Nanobody variants against the endodeoxyribonuclease RusA

The target was RusA, an endodeoxyribonuclease that resolves Holliday junctions. The site was a mostly helical surface, with a nonpolar middle bordered by charged and polar side chains. All structures and binding outcomes here were predicted by a model, and none was measured.

Target sequence: MKIVLNGVPPSLNRFAGRKNTWKYRDAKKQWSDAVYMACMAQRPYETLEKAMVRIDYYFPDRRRRDADNYAGKFLHDGLAHAKVIQDDDFAHLCTAVHGHVDRDNPRTEITVMRMVQE

Starting nanobody: EVQLVESGGGLVQPGGSLTLSCAASGFSVSTSIMAWYRQAPGKKRELVAGIVSDGIIAYMDSVKGRFTISRDNAKNSVYLQMNSLRAEDTAVYYCAANVNGDEDYDNFFKYWGQGTLVTVSS

Residues are numbered sequentially along each chain, without an antibody numbering scheme. At the start, target Met37 lay among binder Ile33, Leu47, Ala58, Phe108 and Phe109. The binder's CDR2 loop covered target Gln30, Trp31 and Ala34, while CDR3 reached Lys29, Asp33, Tyr36, His81 and Lys83. Each candidate was made from, and compared with, the best design so far, called the template. All swaps were in the binder.

The Ile56 to Asp variant had far lower predicted affinity than the template. This CDR2 isoleucine had rested against target Gln30, Trp31 and Ala34. The variant could not be placed reliably, but a short, charged side chain probably made a poor substitute on that largely nonpolar patch.

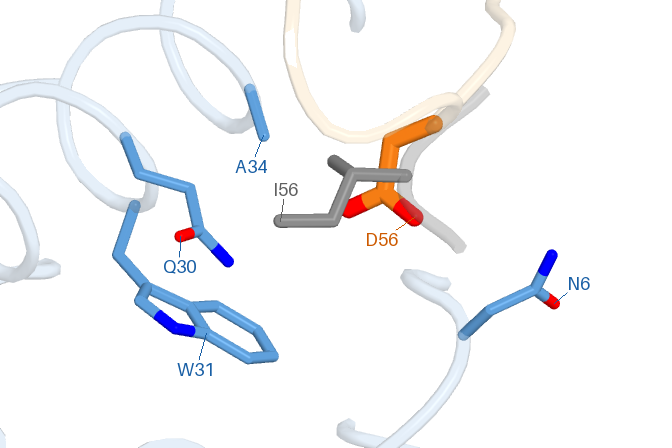
Ile56 to Asp, with the old side chain in gray, the new one in orange, and target Asn6, Gln30, Trp31 and Ala34 in blue. Each close-up shows one of several predicted models, with close polar atoms joined by dashes; the text goes by what most predictions agree on, which may be fewer bonds.

Val52 to Trp with Glu103 to Arg brought a steep decline in predicted affinity. Val52 in CDR2 had touched target Gln30 and Ala34, and Glu103 in CDR3 had lain against target Lys29. Tryptophan may have crowded the helix and arginine may have repelled the lysine, but no dependable structure supported either reading.

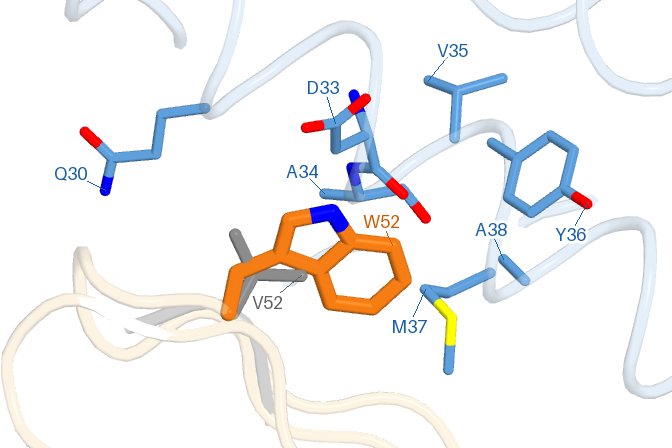
Val52 to Trp, laid onto the earlier design's pose, near target Gln30, Asp33, Ala34 and Met37.

Following Tyr59 to His and Tyr105 to Ser, the nanobody was predicted to bind far more weakly. Tyr59 in CDR2 had only grazed target Ala41. Tyr105 in CDR3, however, had hydrogen bonded to target Asp33 and His81, made a backbone hydrogen bond with Tyr36, and packed against both Tyr36 and His81. Serine is too short to span these partners, making it the likelier cause, although the new pose was uncertain.

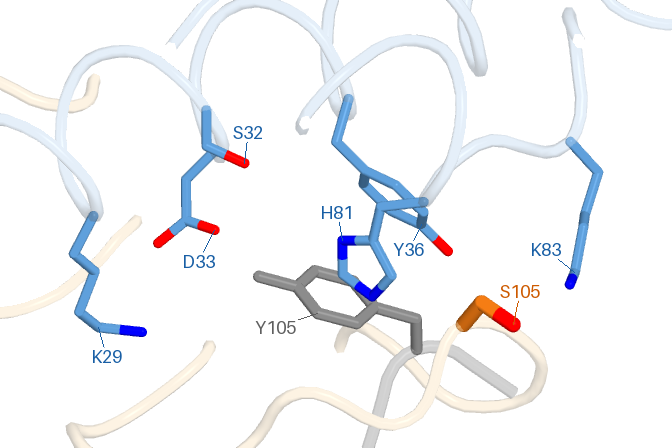
Tyr105 to Ser beside target Asp33, Tyr36, His81 and Lys83.

In the variant with Gly55 to Gln and Ala58 to Phe, both in CDR2, modelled binding was weaker than in the template. Gly55 had been at the edge of contact with target Asn6, and Ala58 had sat against target Met37 and Ala38. A phenyl ring may not have fitted where a methyl group did, or the loop may have needed glycine's flexibility. The model settled on no clear arrangement.

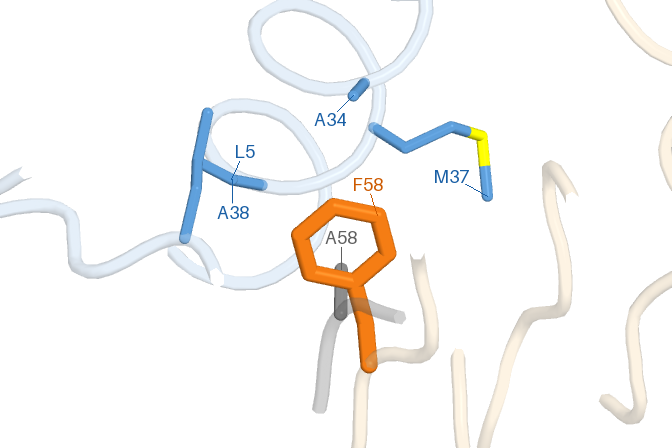
Ala58 to Phe among target Leu5, Ala34, Met37 and Ala38.

The model indicated that Val52 to Arg with Gly55 to Gln greatly weakened the interface. The valine's contact with target Gln30 and Ala34 plausibly left little room for a long, charged side chain. With no trustworthy pose, and with Gln55 again present, the loss could not be assigned to arginine alone.

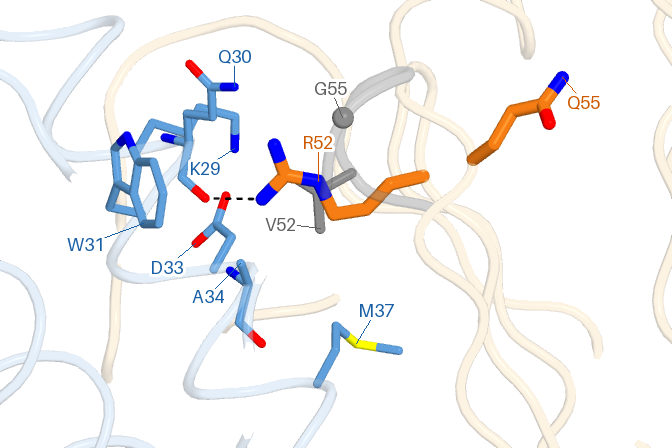
Val52 to Arg and Gly55 to Gln near target Gln30, Trp31, Asp33 and Ala34.

For predicted binding, Glu103 to Ser was harmful. The glutamate had packed against target Lys29, and the serine variant had no reliable placement. As the only swap, it suggested that glutamate's length, its negative charge or both were useful beside the lysine.

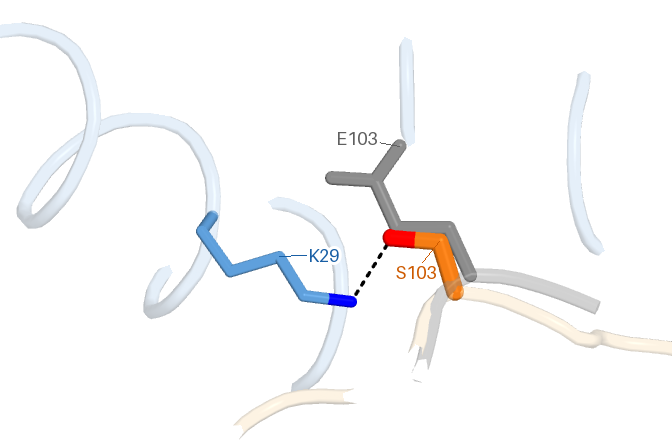
Glu103 to Ser next to target Lys29.

The candidate with Gly55 to His and Tyr105 to Arg had much lower computed affinity than the template. Its pose was unresolved. Gly55 had scarcely reached target Asn6, so the larger cost probably came from exchanging the tyrosine ring at target Tyr36 and His81 for a flexible, positive side chain.

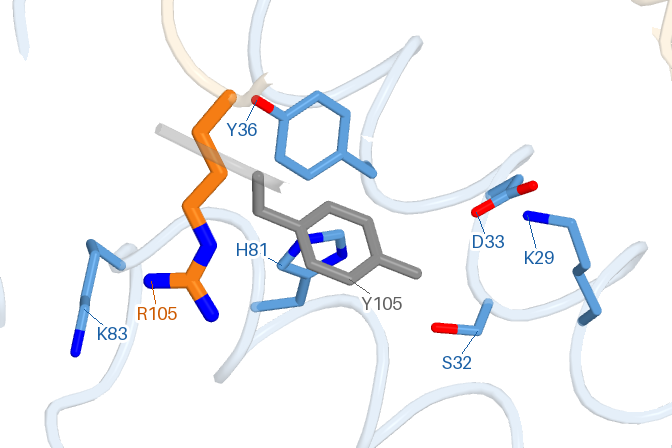
Tyr105 to Arg beside target Asp33, Tyr36, His81 and Lys83.

Ser53 to Gln with Ile56 to Phe gave an improvement in predicted affinity, and this candidate became the template. Ser53 had hydrogen bonded to target Gln30, whereas Gln53 found no lasting partner. Phe56 kept the isoleucine's contact with target Ala34 and exchanged Gln30 and Trp31 for Leu5 and Ala38. Elsewhere, binder Val52, Ala58 and Phe108 lost touch with target Ala34, Ala38 and Asp33, respectively. The broad ring on nonpolar residues may have outweighed these losses, though neither swap was tested alone.

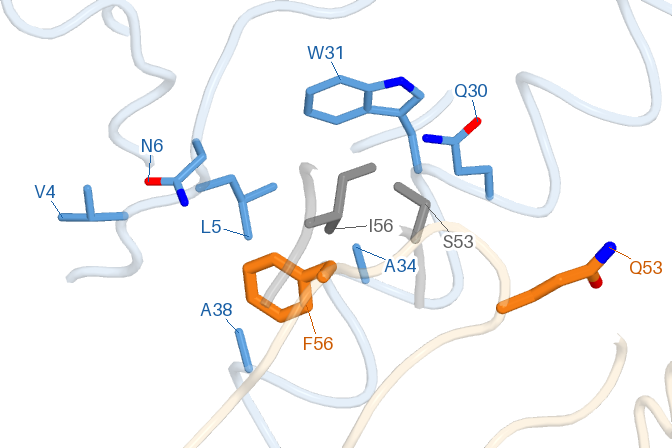
Ile56 to Phe and Ser53 to Gln with target Leu5, Gln30, Trp31, Ala34 and Ala38.

Following Val52 to Leu and Ile57 to Thr, the nanobody was expected to bind more strongly, and both swaps were carried forward. In the template, Val52 had lain against target Asp33 and Met37. Leucine held both and also reached Ala34. Position 57 in CDR2 had no consistent target contact with either side chain, so modestly fuller packing at position 52 was the simpler explanation.

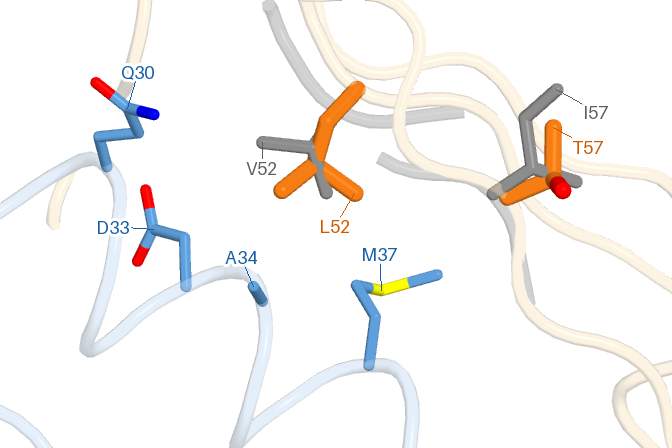
Val52 to Leu and Ile57 to Thr with target Gln30, Asp33, Ala34 and Met37.

In the variant with Ala58 to Tyr and Glu103 to Trp, modelled binding was about as strong as in the template, which was retained. The nanobody sat differently, however. Tyr58 touched target Tyr36 as well as the alanine's partner Met37, while position 103 left Lys29 for target Gly7, Val8, Pro60 and Pro106. The result therefore said little about whether either ring fitted the original pose.

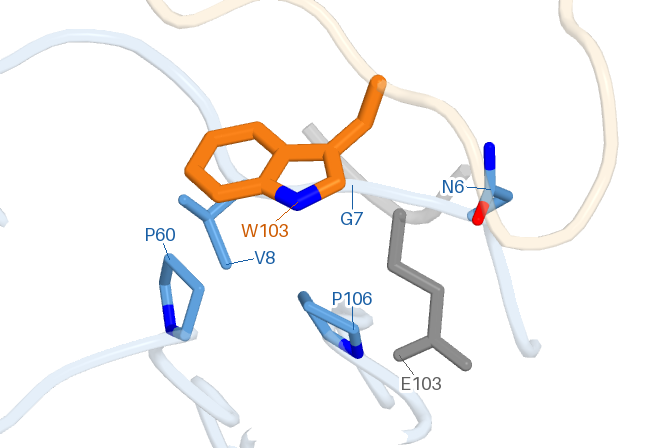
Glu103 to Trp, with the old binder laid onto the new pose, near target Gly7, Val8, Pro60 and Pro106.

According to the model, Gly101 to Asp with Phe108 to Ile, both in CDR3, severely weakened the interface. This candidate also adopted a different pose. The backbone hydrogen bond from Gly101 to target Lys29 disappeared, and position 108 moved from target Tyr36 and Met37 to Leu5, Gln30, Trp31 and Ala34. Either swap could have unseated the loop.

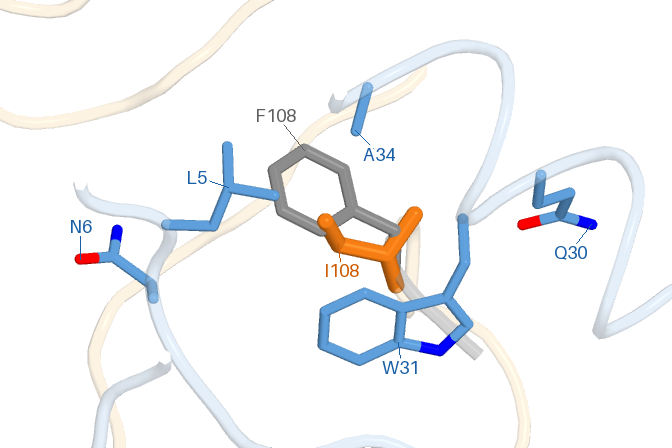
Phe108 to Ile, with the old binder laid onto the new pose, near target Leu5, Gln30, Trp31 and Ala34.

For computed binding, Leu52 to His with Asp54 to Glu was very harmful. Leu52 had covered target Asp33, Ala34 and Met37, and Asp54 in CDR2 had packed against and hydrogen bonded to target Gln30. No convincing complex emerged. A polar ring probably suited the leucine's place poorly, in keeping with the candidates that carried tryptophan or arginine there, though each included a second swap.

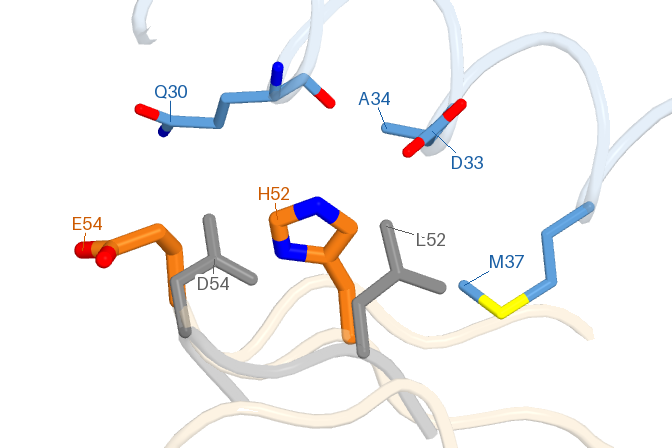
Leu52 to His and Asp54 to Glu with target Gln30, Asp33, Ala34 and Met37.

The candidate with Asp54 to Ala and Glu103 to Ser had predicted affinity similar to the template's and was not kept. Ala54 gave up the hydrogen bond to target Gln30, while Ser103 formed one with target Lys29, which the glutamate had only brushed. Binder Phe56 traded target Leu5 for Trp31, and binder Ile33 and Leu52 lost target Met37 and Ala34, respectively. Since Ser103 alone had been unfavorable earlier, the two swaps may have offset each other.

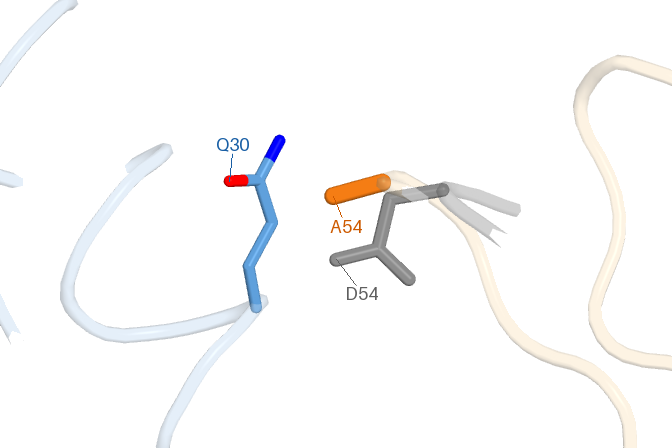
Asp54 to Ala beside target Gln30.

Asp54 to Gly with Phe108 to Met produced no real departure in predicted affinity, so the template stood. Glycine lost the hydrogen bond to target Gln30, and methionine kept target Tyr36 but not Met37. Binder Phe56 shifted from target Leu5 to Gln30 and Trp31, binder Leu52 left target Ala34, and binder Glu103 gained a salt bridge with target Lys29. Gains and losses apparently balanced.

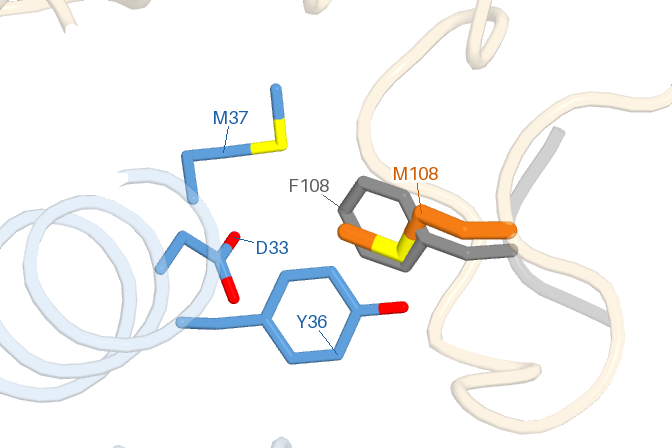
Phe108 to Met with target Asp33, Tyr36 and Met37.

Following Asp106 to Gln and Phe108 to Tyr, the nanobody was predicted to bind more weakly. Asp106 in CDR3 had formed a salt bridge with target Lys83, and neutral glutamine put nothing in its place. Tyr108 stayed on target Tyr36 and hydrogen bonded to Asp33, but both it and binder Ile33 lost target Met37. The new hydrogen bond seemingly did not repay the lost charge pair and packing.

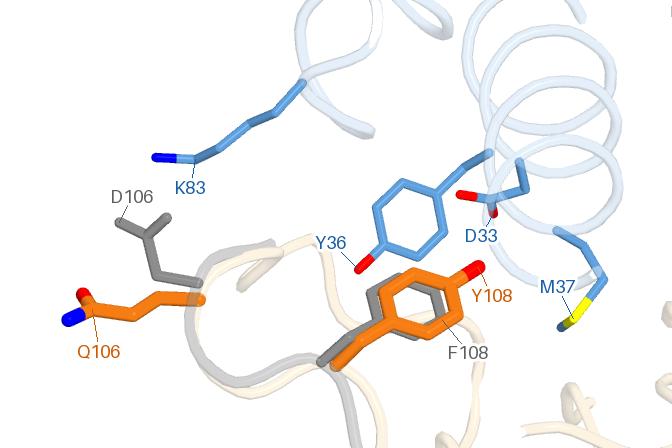
Phe108 to Tyr and Asp106 to Gln with target Asp33, Tyr36, Met37 and Lys83.

In the variant with Asp102 to Asn and Glu103 to Arg, computed binding was weaker than in the template. Both acidic CDR3 residues had lightly touched target Lys29. Asn102 had no stable contact, and Arg103 formed a salt bridge with target Asp33 but brought its positive charge against Lys29. Binder Gly101 lost its backbone hydrogen bond to that lysine, although binder Tyr105 gained a hydrogen bond to target His81. Making the loop more positive beside a lysine was the probable cost.

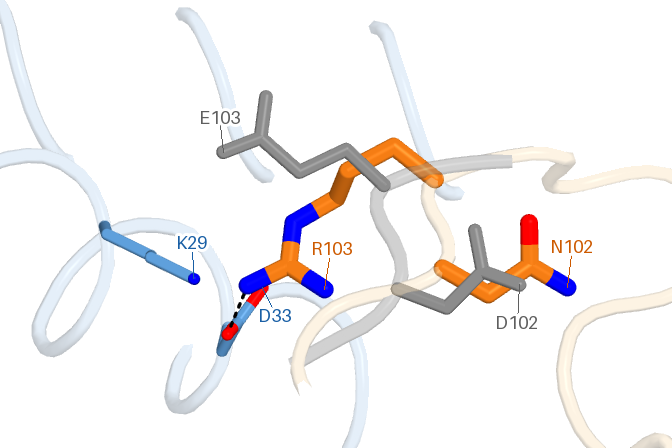
Glu103 to Arg and Asp102 to Asn with target Lys29 and Asp33.

The model indicated that Asp54 to Ala on its own strengthened the interface, and this candidate became the template. Alanine only skimmed target Gln30, where aspartate had made a hydrogen bond. Binder Phe56 gained target Trp31 and lost Leu5, and binder Leu52 lost target Ala34. These contacts did not clearly explain the gain, though alanine may have avoided the cost of partly burying a charge. The comparison with the earlier pairing of Ala54 and Ser103 again favored glutamate at position 103.

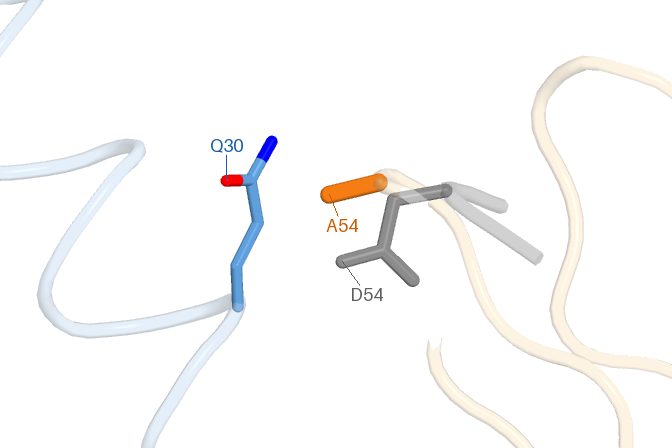
Asp54 to Ala and the neighboring target Gln30.

That candidate was the best overall. It carried Val52 to Leu, Ser53 to Gln, Asp54 to Ala, Ile56 to Phe and Ile57 to Thr, all in CDR2. It ranked far above the start in the predictions, and its interface was modelled with moderate confidence.

Final nanobody: EVQLVESGGGLVQPGGSLTLSCAASGFSVSTSIMAWYRQAPGKKRELVAGILQAGFTAYMDSVKGRFTISRDNAKNSVYLQMNSLRAEDTAVYYCAANVNGDEDYDNFFKYWGQGTLVTVSS

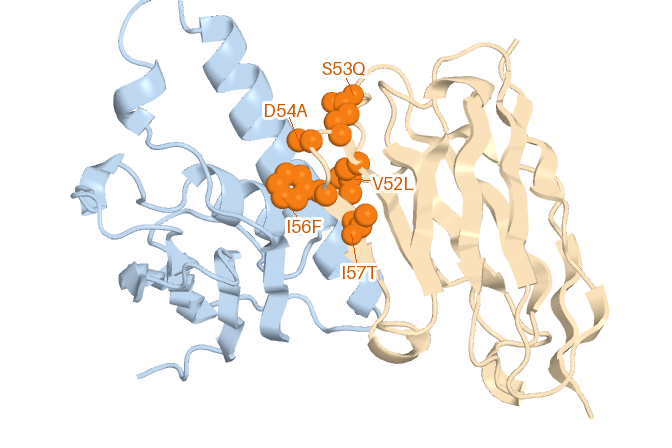
The whole final complex, with the target in pale blue, the binder in pale orange and the side chains that differ from the start as orange spheres.

Overall, the predictions favored a nonpolar cover over the target helix, with binder Ile33, Leu47, Leu52, Ala58, Phe108 and Phe109 around target Met37, and binder Phe56 on target Trp31 and Ala34. In CDR2, the preferred designs had a medium aliphatic side chain at position 52, a small neutral alanine at 54 and an aromatic ring at 56. Hydrogen bonds to target Gln30 were dispensable. In CDR3, they kept Gly101 and an acidic residue at 103 by target Lys29, Tyr105 against target Asp33, Tyr36 and His81, and Asp106 paired with target Lys83.

The predictions disfavored aspartate at binder position 56 and serine at 103. On the less certain evidence of paired swaps, they also argued against very bulky or polar residues at 52, replacing Gly55, Gly101, Tyr105 or Asp106, and placing positive charge next to target Lys29.